# Mutating a minibinder against pyruvate dehydrogenase E1 beta

A lone tryptophan near the end of the target chain marks one edge of the binding site, which also takes in a stretch rich in acidic and hydrophobic residues. The target is the beta subunit of the pyruvate dehydrogenase E1 component from Dikarya, possibly just one domain of it.

Target sequence: MFLENELLYGESFPLSEEAASPDFVIPIGKAKIEREGTDVSVISHTRNLLFCLEAAKVVKEKYGVSVEVLNLRSIKPLDLDAIFATIKKTGHAITVEAGFPGFGVGSEICAQVMESEAFDYLDAPMERITGCEVPTPYAKSLEDFAFPDTPTVVRGIEKVLSLGEWA

Starting binder, a helical protein of 80 residues: MSLDELLQLLKKLEEMMKEKGADDPEVRRLFRRVQRLIFRFIRRYMYNDDDDPEEVRRFRRIYRAFRRVKREFRRQRERQ

Structure prediction before any mutation:
Amino acid sequence: MFLENELLYGESFPLSEEAASPDFVIPIGKAKIEREGTDVSVISHTRNLLFCLEAAKVVKEKYGVSVEVLNLRSIKPLDLDAIFATIKKTGHAITVEAGFPGFGVGSEICAQVMESEAFDYLDAPMERITGCEVPTPYAKSLEDFAFPDTPTVVRGIEKVLSLGEWA
Amino acid sequence: MSLDELLQLLKKLEEMMKEKGADDPEVRRLFRRVQRLIFRFIRRYMYNDDDDPEEVRRFRRIYRAFRRVKREFRRQRERQ
């Protein structure tokens, strides 16, 4: 009665059944586009996304610039496919994170992009935005270094697009 | 590297694109090399205020020329 497993095998499950299988797991580390845009990608995570979304509104109003905001949601692992896709789409990118320059995920993102095909789509170097916008040599406290704000993100966008003081 | 050397590489890239097309691996390798150099010079000349203004103006002309070459590079790669 049994068997011929060929018949069970040959009945092939519908594509929807495979999607519903218990093995279907959404991987941790999938990024989310919080704001669609075409001119520059702002790549960030955590509370810094609020400053990124505010900066996107500011530059849209001031320059007509369309900012894409990519929420990494997780930095371990990085969603490299989403990062490469947003860079290929806009041709300009910044990373925004708390902390000192050279620490955090931004340098890893920049290194991965430079080694990828997404590099060919960049029109300017990527900029890493941290809380360190205080002119050297006089940072007065660790808080001066630790937290980016909306104006800092706006200046980063202006820099990679050659707007404002970089025009 | 000097701006003269960067300009010579850009001219070579433009010539190789005309002869071989943007899909050629050698053309793509040269494009990526020129772009990496251009990005270093953007950081040097366009993001800092401490260079000779004539050097900055000369780099800006080279950068504009590179943008024209890059548009053609992308056009050729997207035509299929």
């Amino acid at each position: 009665m049994f068997l011929e497993n060929e018949l069970l095998y040959g009945e092939s499950f519908p594509l929807s059944e495979e999607a519903a299988s218990p093995d279907f797991v959404i991987p941790i580390g999938k990024a989310k586009i919080e704001r669609e845009g075409t001119d520059v990608s702002v790549i960030s995570h955590t509370r810094n996304l609020l400053f990124c979304l505010e900066a996107a509104k500011v530059v849209k109003e001031k320059y007509g610039v369309s900012v894409e905001v990519l929420n990494l949601r997780s930095i371990k692992p990085l969603d490299l496919d989403a990062i490469f896709a947003t860079i290929k789409k806009t041709g300009h990118a910044i990373t925004v994170e708390a902390g000192f320059p050279g620490f955090g995920v931004g340098s890893e993102i920049c290194a991965q992009v430079m080694e990828s095909e997404a590099f060919d789509y960049l029109d300017a170097p990527m900029e890493r935005i941290t809380g360190c916008e205080v002119p050297t040599p006089y940072a007065k406290s660790l808080e001066d270094f630790a937290f980016p704000d909306t104006p800092t993100v706006v200046r980063g966008i202006e820099k990679v697009l050659s707007l404002g003081e970089w025009a | 590297m000097s701006l003269d050397e960067l300009l010579q590489l850009l001219k070579k890239l433009e010539e190789m694109m005309k002869e071989k097309g943007a899909d050629d691996p050698e053309v793509r390798r040269l494009f990526r090399r020129v772009q990496r150099l251009i990005f270093r010079f953007i950081r040097r000349y366009m993001y800092n205020d401490d260079d000779d203004p004539e050097e900055v103006r000369r780099f800006r002309r080279i950068y504009r020329a590179f943008r024209r070459v890059k548009r053609e590079f992308r056009r050729q790669r997207e035509r299929q």

All structures and changes in binding described here are computed, not measured. Each mutant is made from, and compared with, the parent sequence, meaning the best design so far. Mutations are always in the binder.

## 1. Tyr47Trp

Tyr47, on the binder's second helix, rests against the target's Lys159 and Trp166. What does a larger aromatic ring do here?

The mutant is predicted to bind better and becomes the parent sequence. Trp47 keeps those partners, reaches the target's Pro125, Glu127 and Val160, and hydrogen-bonds to the Lys159 backbone. The broader ring probably fills this patch more fully. Elsewhere, binder Arg28 and Arg77 gain salt bridges to target Glu117, and binder Lys70 bonds to the backbone of target Asp120.

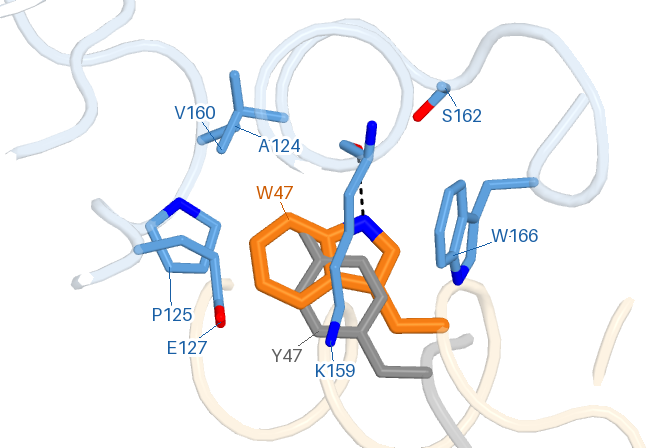
Tyr47Trp, with the old side chain in gray, the new one in orange and target residues, including Pro125, Lys159, Val160 and Trp166, in blue. These views use one predicted model apiece and draw its polar contacts as dashes; only those that persist from model to model count as bonds in the text.

## 2. Arg28His

Arg28, on helix 2, forms salt bridges with the target's Glu117 and Asp120. How does the shorter, mostly neutral histidine compare?

Predicted binding is better, so the parent sequence now carries Tyr47Trp + Arg28His. His28 gives up the salt bridges but lies against Asp120 and hydrogen-bonds to it. A compact ring may suit this spot better than a long, flexible chain.

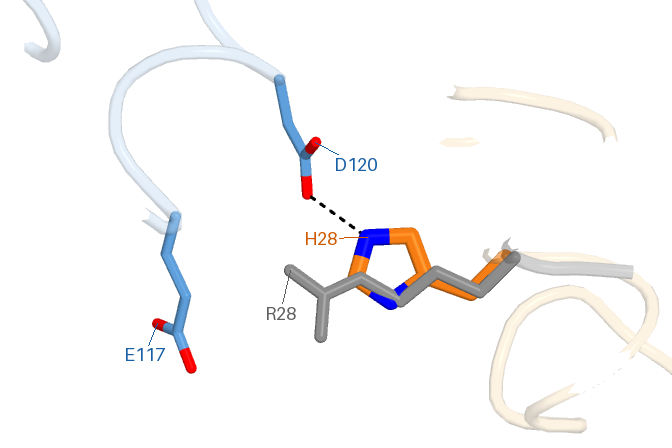
Arg28His beside the target's Glu117 and Asp120.

## 3. Arg32Leu

Arg32, on helix 2, hydrogen-bonds to the target backbone at Met114 and Ser116, leans on Phe119 and pairs with Asp120. What happens with leucine in its place?

This mutant is predicted to bind far worse and is discarded. The model finds no reliable way to dock it. Leucine is hydrophobic enough for Phe119, but it probably fails for lack of arginine's reach, charge and hydrogen-bond donors.

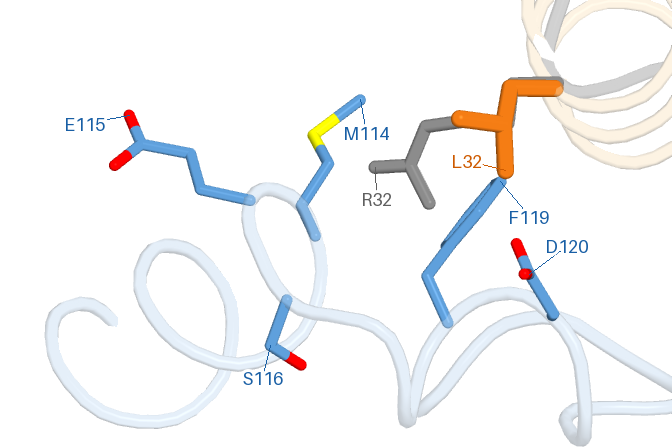
Arg32Leu laid onto the parent's pose, near the target's Met114, Ser116, Phe119 and Asp120.

## 4. Lys70Arg

Lys70, on helix 3, bonds to the backbone of the target's Asp120 and Leu122 and forms a salt bridge with Asp123. Is arginine interchangeable with it?

Despite the conserved charge, the mutant is expected to bind far worse, and lysine stays. Its placement on the target is too uncertain to read contacts from. Lysine's small ammonium tip may fit among these oxygens in a way that a broad, flat guanidinium cannot.

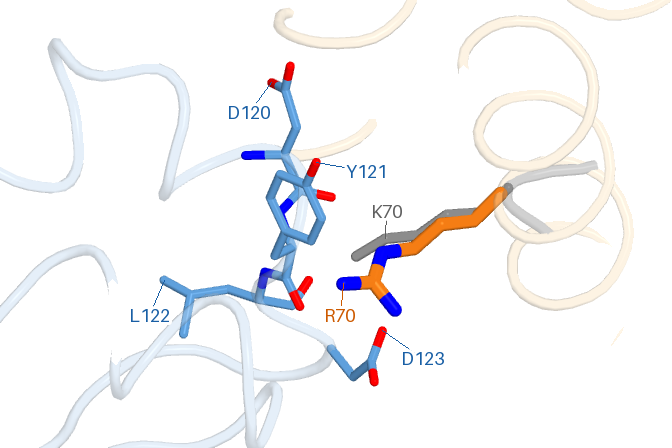
Lys70Arg laid onto the parent's pose, near the target's Asp120, Leu122 and Asp123.

## 5. Arg43Glu

Arg43, on helix 2, touches the target's Pro125, bonds to the Met126 backbone and pairs with Glu127. What follows from reversing its charge?

Predicted binding hardly changes, and the parent sequence stands. Glu43 retains only the Pro125 contact. The lost polar interactions apparently add little, perhaps because water competes for them.

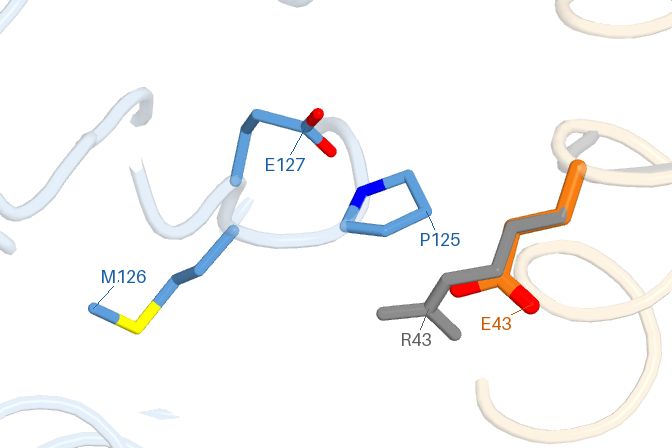
Arg43Glu beside the target's Pro125, Met126 and Glu127.

## 6. Lys12Arg

Lys12, on helix 1, has no consistent contact with the target. Does arginine make a difference?

The mutant is predicted to bind about as well as the parent sequence and is not kept. Arg12 also stays clear of the target, so an exchange that preserves charge probably has little to act on.

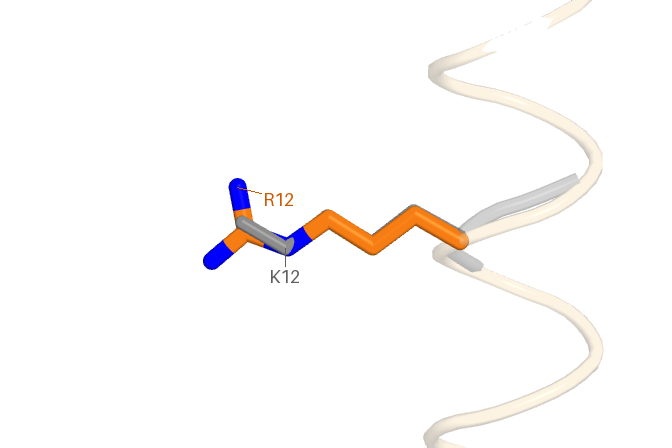
Lys12Arg, with no target residue close enough to draw.

## 7. Ala65His

Ala65, on helix 3, makes no lasting contact with the target. What does the bulkier histidine bring?

The model expects much the same binding, so alanine remains. His65 finds no regular partner either, which suggests that this position lies outside the binding face.

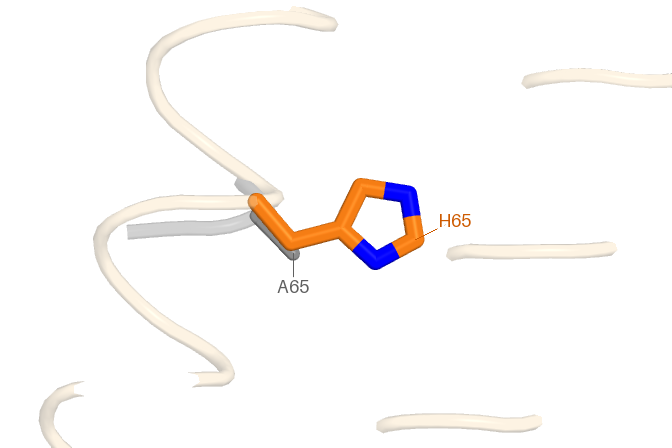
Ala65His, with no target residue near enough to show.

## 8. Gln35Met

Gln35, on helix 2, sits against the target's Phe119 and hydrogen-bonds to the backbone there and at Leu122. How does nonpolar methionine fare?

It comes out about level in predicted binding and is not adopted. Met35 loses the hydrogen bonds but lies against Phe119 and Asp120, while binder Lys70 gains contact with target Tyr121. Added packing may offset the lost bonds.

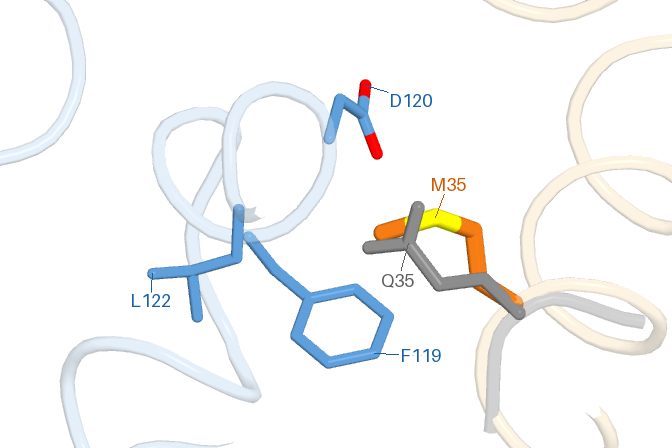
Gln35Met among the target's Phe119, Asp120 and Leu122.

## 9. Arg74Glu

Arg74, on helix 3, forms a salt bridge with the target's Asp123. What is the effect of an acid here?

The prediction is for far worse binding, and the mutation is dropped. No dependable bound arrangement emerges. Glutamate cannot make the salt bridge, and its negative charge is likely to repel Asp123.

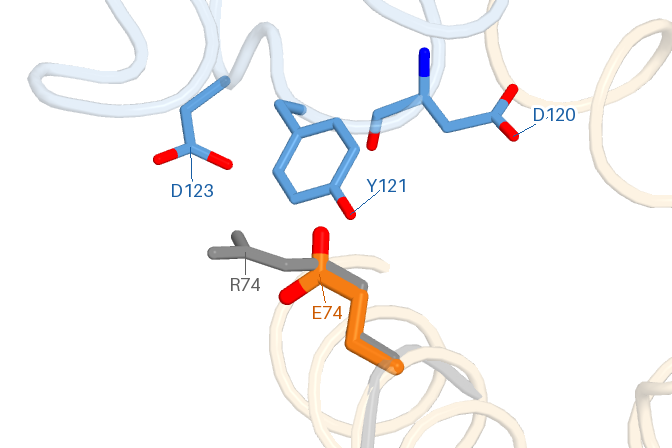
Arg74Glu laid onto the parent's pose, near the target's Asp120, Tyr121 and Asp123.

## 10. Phe39Leu

Phe39, on helix 2, nestles against the target's Phe119 and the stretch from Leu122 to Pro125. What changes with the smaller leucine?

Very little changes in predicted binding, and the parent sequence keeps phenylalanine. Leu39 holds the same partners except Asp123. Binder Ile42 picks up target Ala124, while binder Lys70 loses its bond to the Asp120 backbone. Hydrophobic coverage seems to matter more here than aromaticity.

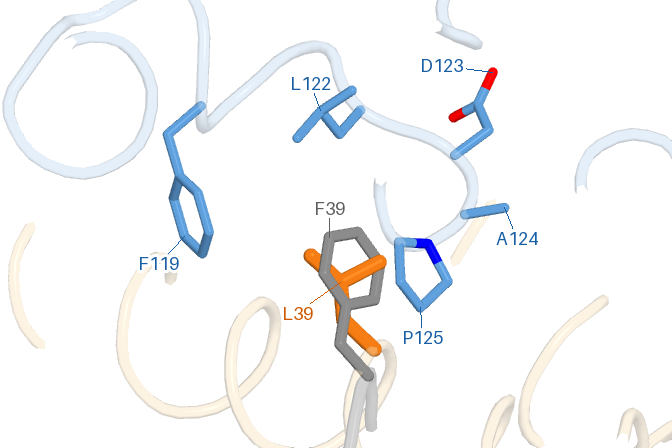
Phe39Leu against the target's Phe119, Leu122, Ala124 and Pro125.

## 11. Glu78Asp

Glu78, near the end of helix 3, only grazes the target's Tyr121. Does shortening it matter?

Binding is predicted to stay about the same, so glutamate remains. Asp78 brushes Tyr121 just as lightly, and neither acid appears to contribute much.

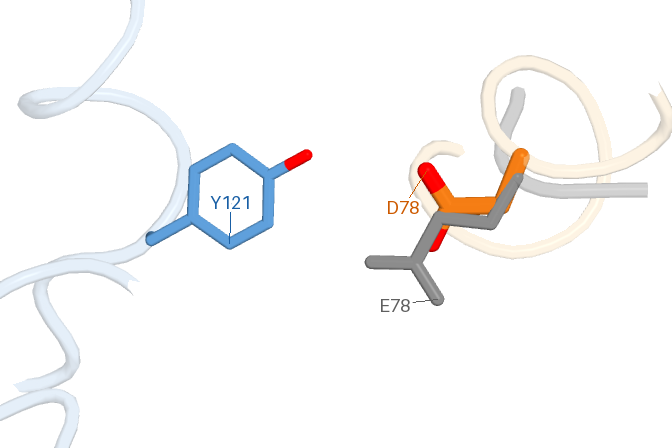
Glu78Asp near the target's Tyr121.

## 12. Arg74Phe

Arg74 pairs with the target's Asp123, and the target's Tyr121 lies nearby. How does an uncharged aromatic ring perform?

The mutant is predicted to bind far worse and is set aside. The model cannot settle on a convincing complex. Since both phenylalanine and glutamate fare badly, losing the positive partner for Asp123 is a likelier common cause than repulsion alone.

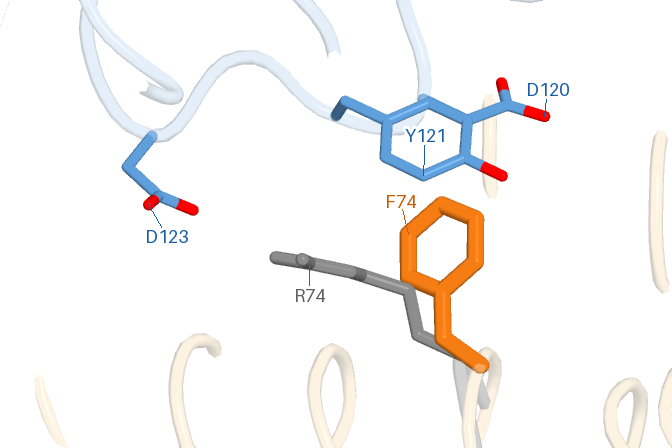
Arg74Phe laid onto the parent's pose, near the target's Asp120, Tyr121 and Asp123.

## 13. Arg32Ser

Arg32 links the target's Met114 and Ser116 backbone with Phe119 and Asp120. What does a small polar side chain do in this position?

Serine makes predicted binding worse, and arginine is retained. Ser32 only skims Phe119 and Asp120, without the backbone bonds or the salt bridge. Together with the leucine result, this suggests that the position needs length and charge, beyond mere polarity or hydrophobicity.

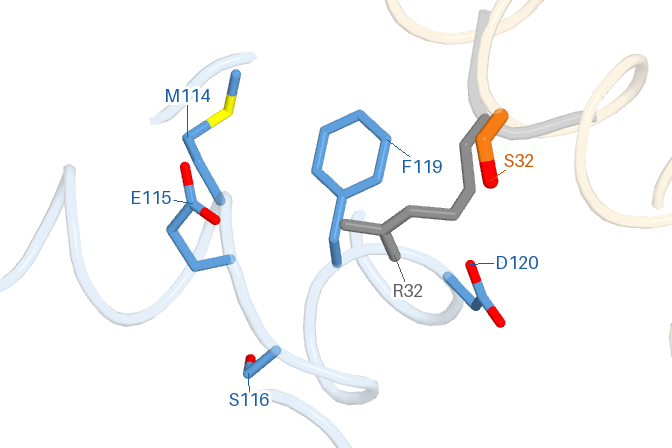
Arg32Ser near the target's Met114, Ser116, Phe119 and Asp120.

## 14. Tyr63Gln

Tyr63, on helix 3, hydrogen-bonds to the backbone of the target's Asp123. How does glutamine, another donor, compare?

Far worse binding is predicted, leaving the parent sequence unchanged. Gln63 has no persistent target contact, probably because it is too short. Binder Arg32, Trp47 and Lys70 also lose their links to target Met114, Val160 and Asp120, respectively, although binder Arg74 gains a bond to the Tyr121 backbone. The tyrosine may help seat the whole interface.

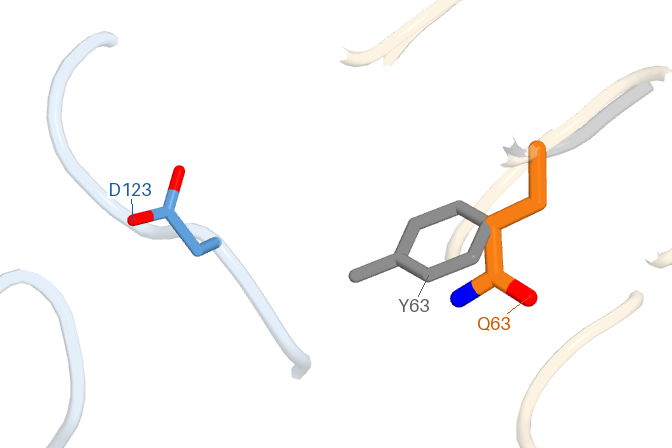
Tyr63Gln near the target's Asp123.

## 15. Phe39Trp

Phe39 covers the target's Phe119 and Leu122 through Pro125. What does enlarging its ring do?

The model predicts far worse binding, so this mutant is not carried forward. Trp39 touches the same target residues, and the contacts therefore do not explain the drop. Since leucine is tolerated, crowding is one possibility.

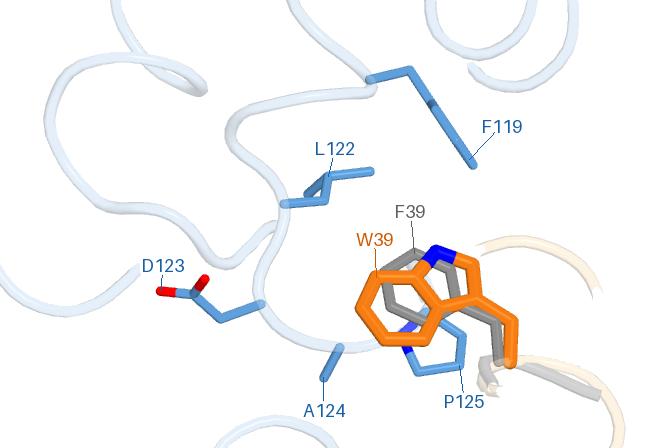
Phe39Trp against the target's Phe119, Leu122, Asp123, Ala124 and Pro125.

## 16. Trp47Val

Trp47 spans the target's Pro125, Glu127, Lys159, Val160 and Trp166, and bonds to the Lys159 backbone. What happens with a small hydrophobic residue instead?

With valine the binder is predicted to bind far worse, and tryptophan stays. Val47 makes only glancing contact with Lys159 and Trp166. Binder Arg32 loses its bond to target Met114, while binder Ile42 and Lys70 gain contact with target Ala124 and Tyr121, respectively. The results for valine, tyrosine and tryptophan suggest that this patch rewards a broad ring.

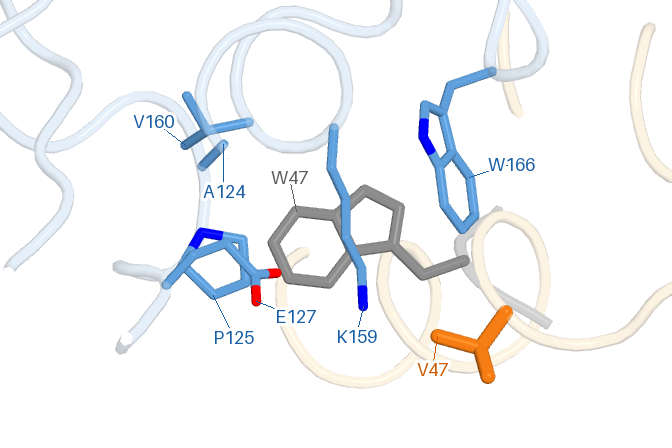
Trp47Val near the target's Pro125, Lys159, Val160 and Trp166.

## 17. Phe31His

Phe31, on helix 2, rests on the target's Asp120. How does a smaller, polar ring fare?

Predicted binding is essentially unchanged, and the mutation is not kept. His31 hardly reaches Asp120, so that contact seems minor. Binder Lys70 still touches target Asp123 but loses the salt bridge, hinting that its backbone bonds may matter more.

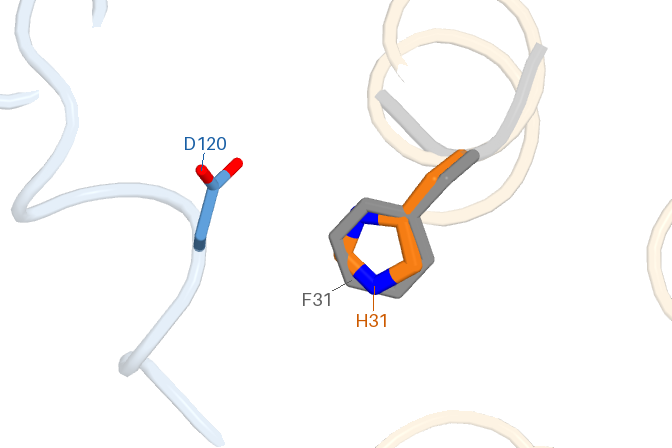
Phe31His beside the target's Asp120.

## The resulting design

The best design is Tyr47Trp + Arg28His. It is predicted to bind far better than the starting binder, and its interface is modelled with confidence.

Final sequence: MSLDELLQLLKKLEEMMKEKGADDPEVHRLFRRVQRLIFRFIRRYMWNDDDDPEEVRRFRRIYRAFRRVKREFRRQRERQ

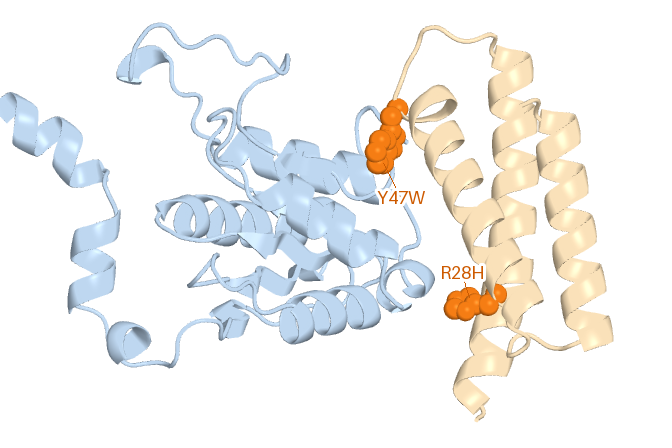
The whole final complex, with the target in pale blue, the binder in pale orange and the side chains changed by Tyr47Trp + Arg28His as orange spheres.

## What this target wants from a binder

The predictions favor a binder that combines specific polar anchors with well-sized hydrophobic side chains. Arginine at binder position 32 engages the target's Asp120 and the backbone at Met114 and Ser116. Lysine at 70 reaches the Asp120 and Leu122 backbone, while arginine at 74 and tyrosine at 63 hold target Asp123. Histidine is preferred over arginine at 28, against target Asp120.

For packing, the predictions favor tryptophan at binder position 47, across the target's Pro125, Lys159, Val160 and Trp166, and phenylalanine or leucine at 39, between target Phe119 and Pro125. Binder positions 12, 31, 35, 43, 65 and 78 tolerate the mutations tried.

The changes to avoid, by these predictions, are removing the arginine at 32 or 74, exchanging lysine for arginine at 70, shortening the side chain at 47 or 63, and placing tryptophan at 39.